Designing an antibody against a HIT-like protein

A loop glutamate, its backbone open to hydrogen bonding, sits amid hydrophobic side chains at this site on the cell-cycle regulation HIT-like protein of Candidatus Kinetoplastibacterium. The binder is an antibody Fv. Every structure here, and every gain, loss or tie, is computed rather than measured.

The target sequence is: MNDDCIFCKIIKKDLPAKIVFEDKEFIVFCDKNPIAKLHLLLVTRTHIESLQNISNNDSEWLGRMISIIPKLAIDNGCKDGFRIVSNAGINSGQEVPHLHFHILGGRDLHRKML

The starting design is: VH: QVQLQQSGAEVKKPGSSVKVSCKASGGTFSRSTISWVRQAPGQGLEWMGGIIVTYGLTNYAQKFQGRVTITADESTSTAYMELSSLRSEDTAVYYCAQSEGYRPPFAYWGKGTLVTVSS VL: SYVLTQPPSASGTPGQRVAISCSGSNSNSGKALVHWYQQLPGAAPKLLIYSNTNRASGVPDRFSGSNSGTSASLAISRLQSEDEADYYCAASWRNSRRAVFGGGTKVTVL

In silico complex, binder last:
């Protein structure tokens, strides 16, 4: 746990967040400044900086992490599509150095990124 | 483009407090950090602290801990820095600066607010 | 705590190259990112270089930054009279929201 980390503070309930799902490994909450109709943050409960810090030993819990996303998106009205983004490291523009996935959905996601 | 408009110069007596404002326009105020940096006459830049606007989360330099209070009002896109128990060595230009995200670098700067502390 | 050291002054003639060092103390266990700010006489600081090597928008390519680990440098090639200013390095860290400024370097164009 990192005392200077915003997401660690949310996990500890030291900062407010609208929690959508949580278990022993993960927490999912709404982004306070959404850029799409659906904008959720899927966050590891353990403080891991980014995907740069992952190895083959993490395969099983990473699989569990990714597996949560489709049901969250579908249950929140995005069965016809959603976008997943994870920024890793300084050159990606990662603002909170605590591993998370953005889950984005809604009609306004028609723009191509690639 | 982001513009930071600061409140005007102030003359204060020792022992009093000053509150400087910093109004942001053209930007991403809520998703940013507003920081305060001061510069005494003929001296270098000195970081005082900052606030992550969305979370109201402050961080202060140890030197100013207990004397400085930084706040932000999202509805007016304005940040404030209050420095209490003023003394003559607090005479300086006080700059607000905005980071594009939650940490440095300070991408945008206000023009500064001169605070003069004299008896 | 963490201290950034810069030379107090540097000088050159028009067309020359001037370099300014920025050295960090060893009191911090994390890797610092170094940024550079230019302060023209009577003006607010302006971001010049960020995250060691990246030029801010609108900054001429004659300004360049580097970082060799414990020491960073700002280089000004093809020095011009308008480059006469104070230059500050600053450090930041991925796992912290704090900032530290160096003492500044006054560049004089002779």
């Amino acid at each position: 746990m990192n005392d200077d980390c915003i997401f660690c503070k949310i996990i500890k309930k030291d900062l407010p967040a609208k929690i959508v799902f949580e278990d022993k490994e993960f927490i999912v909450f709404c982004d306070k400044n959404p850029i799409a109709k659906l904008h959720l943050l899927l966050v590891t409960r353990t403080h891991i900086e980014s995907l740069q810090n992952i190895s083959n030993n993490d395969s099983e819990w990473l699989g569990r992490m990714i597996s949560i996303i489709p049901k969250l998106a579908i249950d929140n009205g995005c069965k016809d599509g959603f976008r997943i983004v994870s920024n890793a490291g300084i050159n990606s523009g990662q603002e909170v150095p605590h591993l998370h996935f953005h889950i984005l959905g809604g009609r306004d996601l028609h723009r191509k990124m690639l | 483009q982001v513009q930071l408009q600061q409140s005007g110069a102030e003359v204060k007596k020792p022992g009093s407090s000053v509150k400087v404002s910093c109004k942001a326009s053209g930007g991403t105020f809520s998703r940013s950090t507003i920081s305060w940096v001061r510069q005494a006459p003929g001296q270098g830049l000195e970081w005082m602290g900052g606030i992550i606007v969305t979370y109201g989360l402050t961080n202060y330099a140890q030197k100013f801990q207990g004397r400085v209070t930084i706040t932000a009002d999202e509805s007016t896109s304005t940040a404030y820095m209050e420095l209490s128990s003023l003394r003559s060595e607090d005479t300086a230009v006080y700059y607000c600066a905005q980071s594009e995200g939650y940490r440095p670098p300070f991408a945008y700067w206000g023009k500064g607010t001169l605070v003069t502390v004299s008896s | 705590s963490y201290v950034l050291t810069q030379p107090p002054s540097a000088s050159g003639t028009p067309g020359q190259r001037v370099a300014i060092s920025c050295s960090g103390s060893n009191s911090n266990s994390g890797k610092a990112l170094v940024h550079w700010y230019q302060q023209l006489p009577g003006a607010a600081p302006k971001l010049l270089i960020y995250s060691n090597t990246n030029r801010a928008s609108g900054v001429p390519d004659r300004f360049s930054g580097s970082n060799s680990g414990t020491s960073a440098s700002l280089a000004i090639s093809r020095l011009q009279s308008e480059d006469e200013a104070d230059y500050y390095c600053a450090a930041s860290w991925r796992n912290s929201r704090r900032a530290v400024f160096g003492g500044g370097t006054k560049v004089t164009v002779l």

Numbering runs sequentially along each chain. Binder residues are marked VH or VL, and unmarked residues belong to the target. At the start, CDR-H3 meets that glutamate, Glu95, CDR-H2 covers Ile6, Lys9, Leu15, Lys32 and Asn33, and VL reaches Asp4, Glu49 and Ile90. Each variant is made from and compared with the incumbent, the best design so far.

Would VL Asn95Tyr + VL Ser96Tyr change binding? In CDR-L3, the asparagine hydrogen-bonds to Glu49 and the serine grazes Asp4. Yes, predicted binding is weaker, and the starting design stays. The variant cannot be placed reliably, so the loss of the Glu49 bond is only a possible cause.

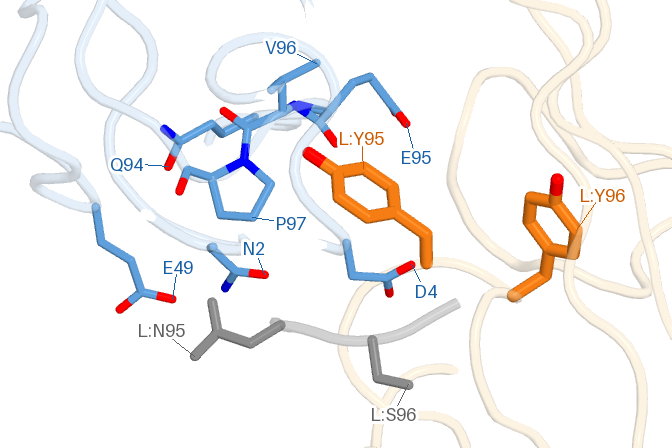
VL Asn95Tyr + VL Ser96Tyr is overlaid on the earlier pose near Asp4 and Glu49, with old side chains gray, new ones orange and target residues blue. Here and below, any dashes link polar atoms that lie close in one sampled model; only those that persist from model to model count as bonds in the text.

Does VH Arg31Tyr + VL Leu33Tyr improve, impair or maintain binding? The CDR-H1 arginine rests against Asn33, and the CDR-L1 leucine against Ile90. It likely impairs binding severely and is dropped. No dependable structure emerges to show whether either ring is too bulky for its place.

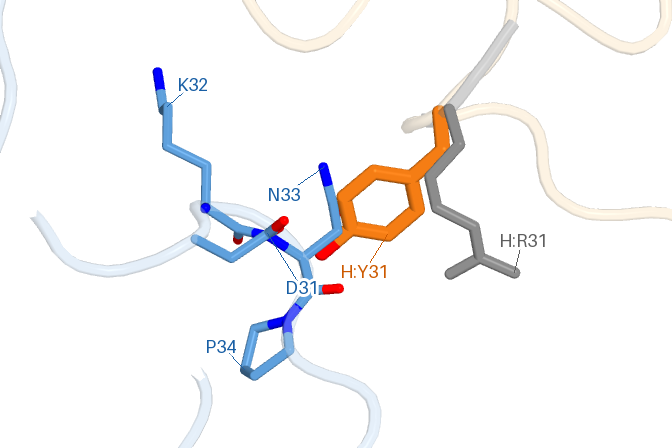
VH Arg31Tyr is overlaid on the earlier pose beside Lys32, Asn33 and Pro34.

Is VH Arg31His + VL Ser96Lys a good or bad idea for binding? The arginine lies against Asn33, while the serine only skims Asp4. Neither, really: predicted binding holds steady, and the incumbent stays. The histidine keeps the Asn33 contact and adds packing and a hydrogen bond with Glu95, while the lysine hardly reaches Asp4. Backbone hydrogen bonds between VH Tyr102 and Glu95 and between VL Arg97 and Asp4 disappear, perhaps cancelling the gain.

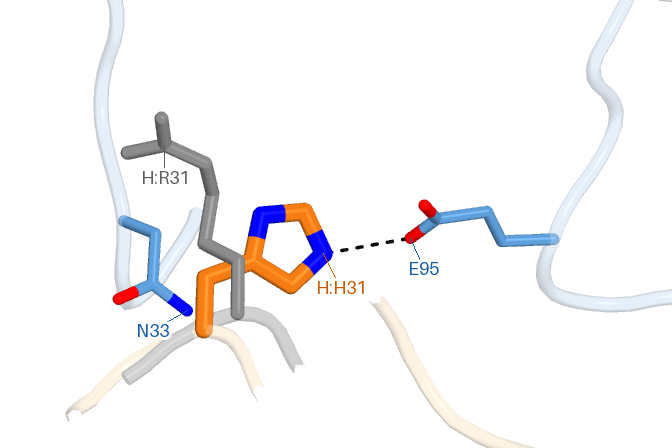
VH Arg31His is shown with Asn33 and Glu95.

Would VL Arg94Tyr + VL Arg97Tyr make the antibody bind any differently? In CDR-L3, VL Arg94 forms a salt bridge with Glu49, touches Gly89 and hydrogen-bonds to Gln94, while VL Arg97 holds Asp4 by a salt bridge and a backbone hydrogen bond. Yes, it is predicted to bind more strongly, and this variant becomes the incumbent.

VL Tyr94 keeps the Gln94 bond and lies against Gly89, Ile90 and Pro97. VL Tyr97 meets Ile6 and bonds to the Glu95 backbone, and VH Arg103 now leans on Glu95. Burying hydrophobic surface under rings may be worth more than salt bridges that compete with water, though the credit belongs to the pair.

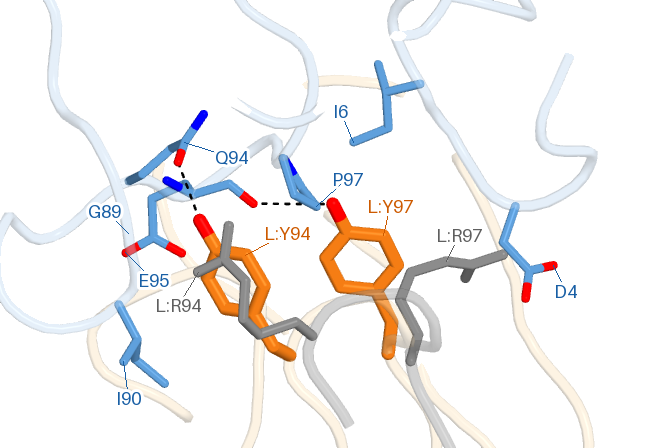
VL Arg94Tyr + VL Arg97Tyr is shown among Asp4, Ile6, Ile90, Gln94, Glu95 and Pro97.

Is VL Ser29Thr + VL Tyr97Arg likely to improve, impair or maintain binding? The CDR-L1 serine has no lasting target contact, while the tyrosine engages Ile6 and the Glu95 backbone. It likely impairs binding and is set aside. The threonine stays out of contact, and the arginine regains the Asp4 salt bridge at the expense of the tyrosine's contacts. VH Arg103 also loses its Gln94 bond and Glu95 packing, and VH Thr54 its packing with Lys32. The charge pair seems a poor exchange for the ring.

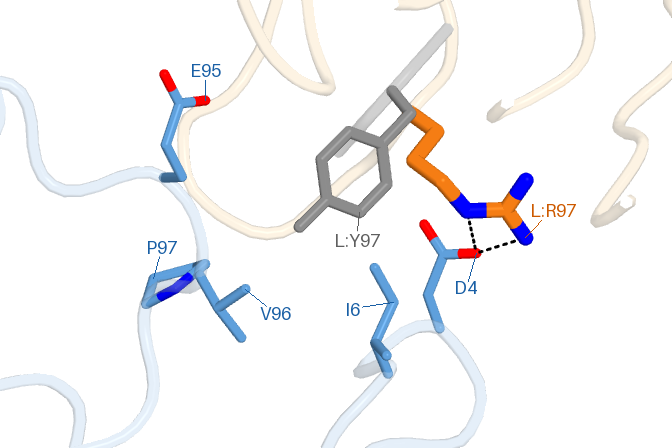
VL Tyr97Arg is shown near Asp4, Ile6 and Glu95.

What about VL Leu33Trp + VL Tyr94Val, good idea or bad? The leucine touches Ile90, and the tyrosine covers Gly89, Ile90 and Pro97 while bonding to Gln94. A bad idea by the prediction: binding drops, and the incumbent stands. The tryptophan still meets Ile90, but the valine only brushes Glu49 and Pro97, and both VH Arg103 and VL Tyr97 lose their bonds to the Glu95 backbone. Valine is probably too short to replace the ring, though the tryptophan may contribute.

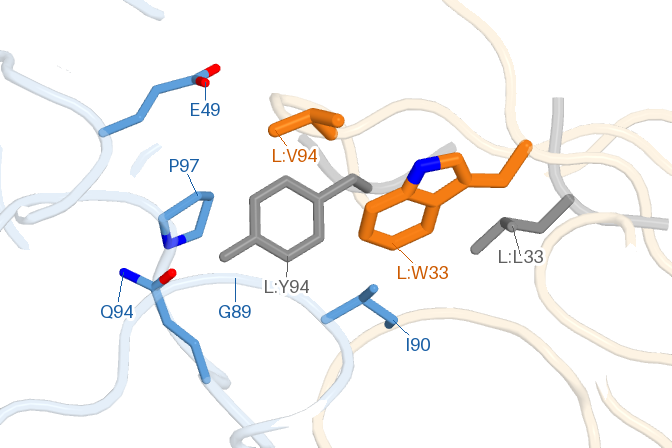
VL Leu33Trp + VL Tyr94Val is shown with Glu49, Gly89, Ile90 and Pro97.

Would VH Arg103Lys + VL Tyr97Met alter binding? The CDR-H3 arginine hydrogen-bonds to the backbone of Gln94 and Glu95 and rests on Glu95, while the tyrosine touches Ile6 and also bonds to the Glu95 backbone. Yes, computed binding is far weaker, and neither mutation is kept. The new contacts are uncertain. Lysine lacks arginine's broad, flat array of hydrogen-bond donors and methionine's side chain has none, so the hold on that backbone may fail.

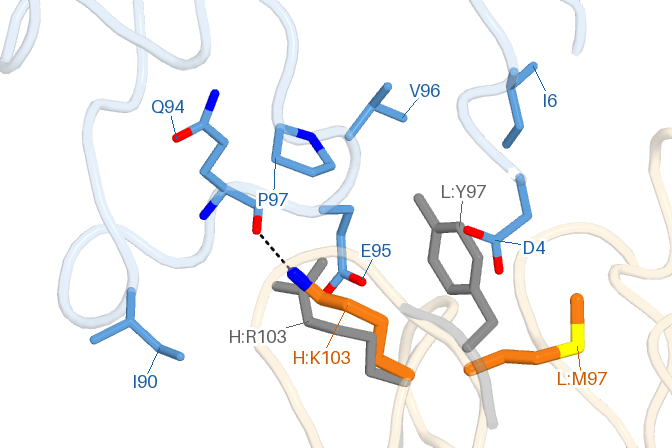
VH Arg103Lys + VL Tyr97Met is shown near Ile6, Gln94 and Glu95.

Should VH Tyr55Ile + VH Arg103Tyr improve, impair or maintain binding? The CDR-H2 tyrosine sits against Ile6, and the arginine grips the backbone of Gln94 and Glu95. It likely impairs binding greatly and is discarded. Without a trustworthy pose, the loss of the arginine's bonds is a plausible but unconfirmed reason.

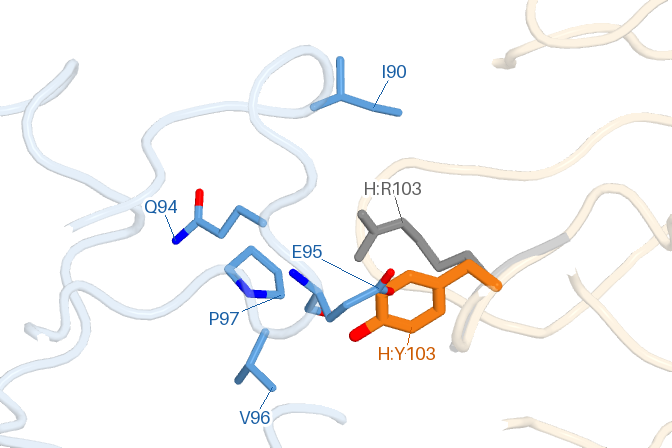
VH Arg103Tyr is overlaid on the earlier pose near Gln94, Glu95 and Pro97.

Is VH Ser30Arg + VL Ser51Phe a good move or a bad one? The CDR-H1 serine just reaches Asn33, and the CDR-L2 serine makes no consistent contact. A good one: predicted affinity rises, and both mutations enter the incumbent. The arginine hydrogen-bonds to Asn33 and the Lys32 backbone, and the phenylalanine settles against Ile90. Longer side chains apparently reach surface that the serines leave unused, though either could account for the gain.

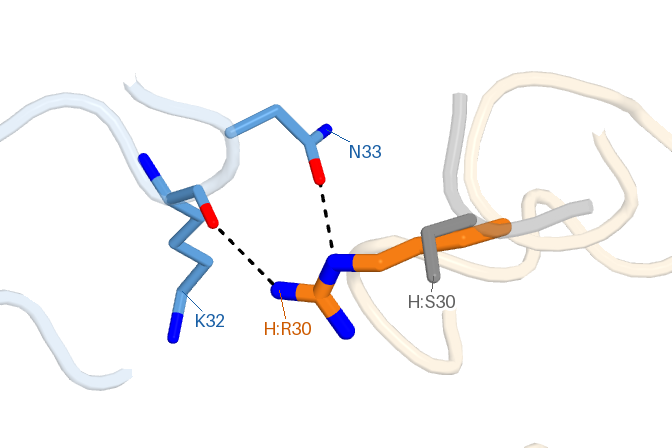
VH Ser30Arg is shown with Lys32 and Asn33.

Would VH Thr58Ala + VH Arg103Tyr make any difference? The CDR-H2 threonine has no stable contact, while the arginine bonds to the backbone of Gln94 and Glu95. Yes, modelled binding is much weaker, so the incumbent remains. The alanine is likewise out of contact. The tyrosine lies on Pro97 without making the backbone bonds, and neighbouring VH Tyr102 loses its hold on Glu95, which suggests that the arginine helps seat CDR-H3.

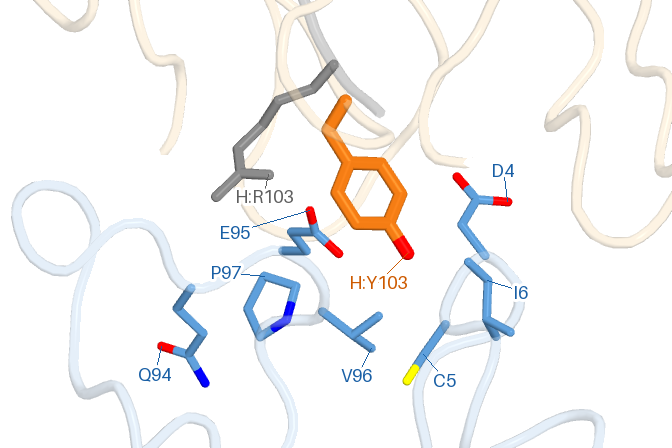
VH Arg103Tyr is shown among Ile6, Gln94, Glu95 and Pro97.

Does VL Phe51Val + VL Tyr94Phe help, hurt or maintain binding? The phenylalanine touches Ile90. The tyrosine lies across Gly89, Ile90, Gln94 and Pro97, bonding to Gln94 and the Gly89 backbone. It likely helps, and becomes the incumbent. VL Phe94 keeps the packing without the hydrogen bonds, while VL Val51 only grazes Ile90. The ring thus seems to matter more than its hydroxyl, but the contacts alone do not explain the improvement.

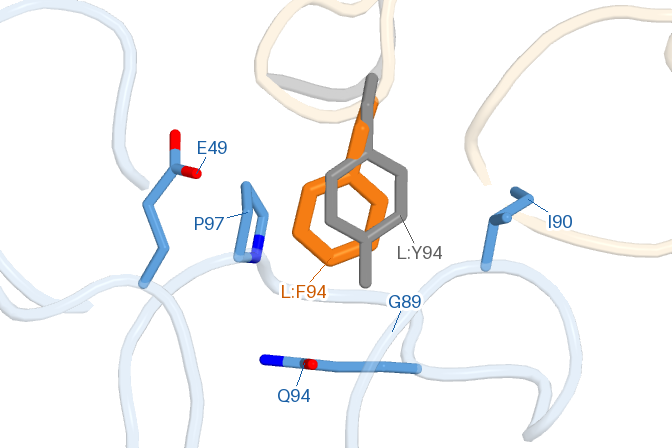
VL Tyr94Phe is shown with Gly89, Ile90, Gln94 and Pro97.

How about VH Arg103Tyr + VL Ala32Val, good idea or bad? The arginine holds the backbone of Gln94 and Glu95, and the CDR-L1 alanine has no regular contact. Bad: expected binding falls steeply, and the variant is dropped. Its placement is unresolved, though the missing arginine is again the likelier cause.

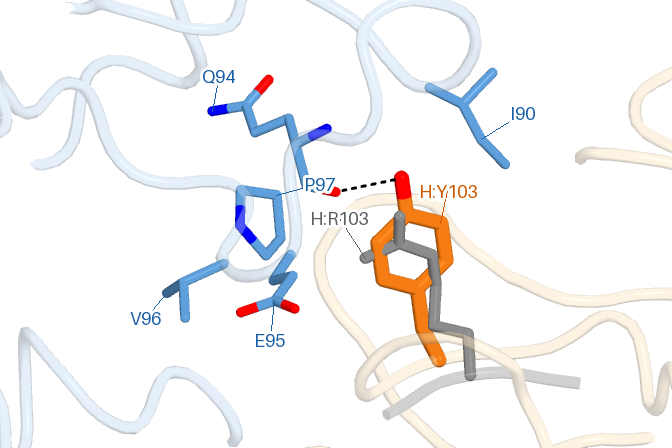
VH Arg103Tyr is shown near Ile90, Gln94 and Glu95.

Would VH Arg103Tyr + VL Val51Phe bind differently from the incumbent? The arginine has its backbone bonds and Glu95 packing, and the valine skims Ile90. Yes, far more weakly by the prediction, so it is not kept. The phenylalanine regains Ile90 and the tyrosine rests on Glu95 and Pro97, but the arginine's bonds vanish, as do those from VH Tyr102 and VL Tyr97 to Glu95. Added packing apparently cannot replace this network.

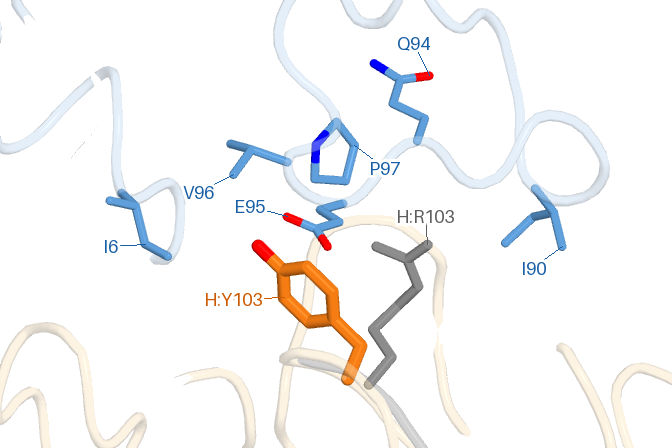
VH Arg103Tyr is shown with Glu95, Val96 and Pro97.

Will VH Arg103Tyr + VL Leu33Phe improve, impair or maintain binding? The arginine bonds to the backbone of Gln94 and Glu95, and the leucine meets Ile90. It likely impairs binding sharply, leaving the incumbent in place. No reliable arrangement is found, but the same large loss with different companion mutations points toward VH Arg103Tyr.

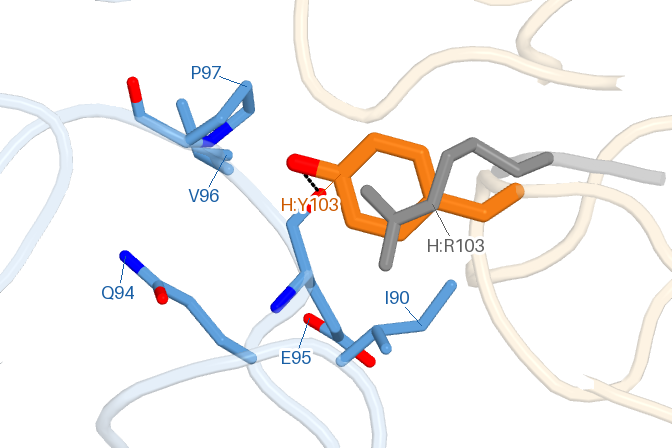
VH Arg103Tyr is shown beside Ile90 and the stretch from Gln94 to Pro97.

Is VH Arg30Ala + VH Leu57Ile good or bad for binding? The arginine bonds to Asn33 and the Lys32 backbone, and the CDR-H2 leucine lies against Lys9. Bad: computed binding drops, and the incumbent stays. The alanine scarcely reaches Asn33, and the isoleucine shifts to Ile6 and Leu15. VH Arg31 gains a bond to the Asn33 backbone, while VL Asn95 loses its bond to Glu49. The lost polar contacts probably outweigh the gains, though either mutation could be responsible.

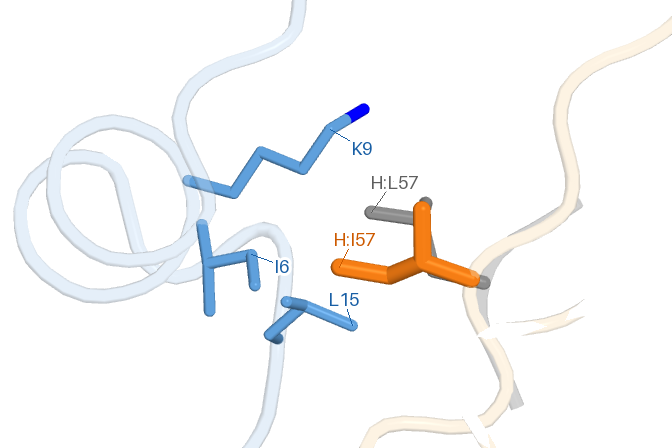
VH Leu57Ile is shown with Ile6, Lys9 and Leu15.

Would VH Arg31Ser + VH Thr54Tyr shift binding? The arginine rests on Asn33, and the CDR-H2 threonine touches Lys32 and bonds to Asn33. Yes, predicted binding is much weaker, and the pair is rejected. The tyrosine packs against Lys32 and Asn33, bonding to their backbone and to Asp31, so its contacts do not explain so large a loss. The serine, however, only brushes Asn33, and VH Arg30 loses its bond there, hinting at a disturbed fit around that residue.

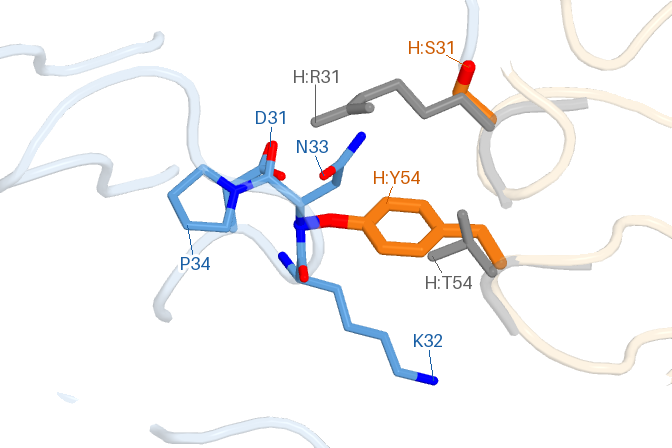
VH Arg31Ser + VH Thr54Tyr is shown with target residues Asp31, Lys32, Asn33 and Pro34.

Does VL Leu33Phe + VL Tyr97Phe improve, impair or maintain binding? The leucine contacts Ile90, and the tyrosine rests on Ile6 while bonding to the Glu95 backbone. It likely impairs binding and is not adopted. VL Phe33 still meets Ile90 and VH Arg31 gains a bond to the Asn33 backbone, but VL Phe97 makes only glancing contact with Asp4, Ile6, Glu95 and Pro97. The hydroxyl may be what pins this ring in place, although a cost from VL Phe33 cannot be excluded.

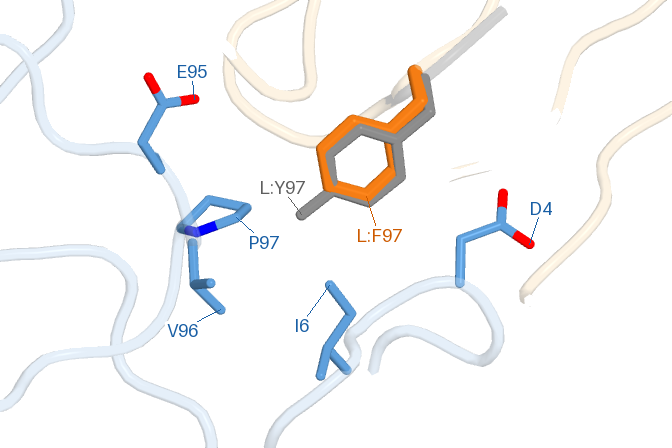
VL Tyr97Phe is shown near Asp4, Ile6, Glu95 and Pro97.

The best design overall carries VH Ser30Arg + VL Ser51Val + VL Arg94Phe + VL Arg97Tyr. It is predicted to bind far better than the start, with moderate confidence in the modelled interface.

Its sequence is: VH: QVQLQQSGAEVKKPGSSVKVSCKASGGTFRRSTISWVRQAPGQGLEWMGGIIVTYGLTNYAQKFQGRVTITADESTSTAYMELSSLRSEDTAVYYCAQSEGYRPPFAYWGKGTLVTVSS VL: SYVLTQPPSASGTPGQRVAISCSGSNSNSGKALVHWYQQLPGAAPKLLIYVNTNRASGVPDRFSGSNSGTSASLAISRLQSEDEADYYCAASWFNSYRAVFGGGTKVTVL

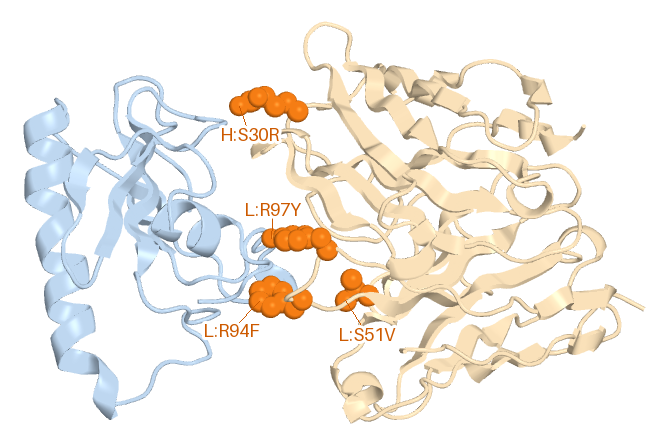
The whole final complex is shown with the target pale blue, the binder pale orange and the side chains that differ from the start as orange spheres.

So what does this target want from a binder? Since the mutations come in pairs, the lessons for single positions are inferences. The predictions favor hydrogen-bond donors aimed at the backbone of Gln94 and Glu95, above all VH Arg103, supported by VH Tyr102 and VL Tyr97. They favor an aromatic ring at VL 94 over Gly89, Ile90 and Pro97, where a hydroxyl appears dispensable. Around Lys32 and Asn33 they favor a long donor at VH 30 and the small, polar VH Thr54, while VH Ile52, VH Tyr55 and VH Leu57 supply packing across Ile6, Lys9 and Leu15.

The predictions disfavor variants with tyrosine or lysine at VH 103, valine at VL 94, tyrosine at VH 54, or an aromatic in place of VL Leu33. They also disfavor giving up VL Tyr97, even for a salt bridge to Asp4.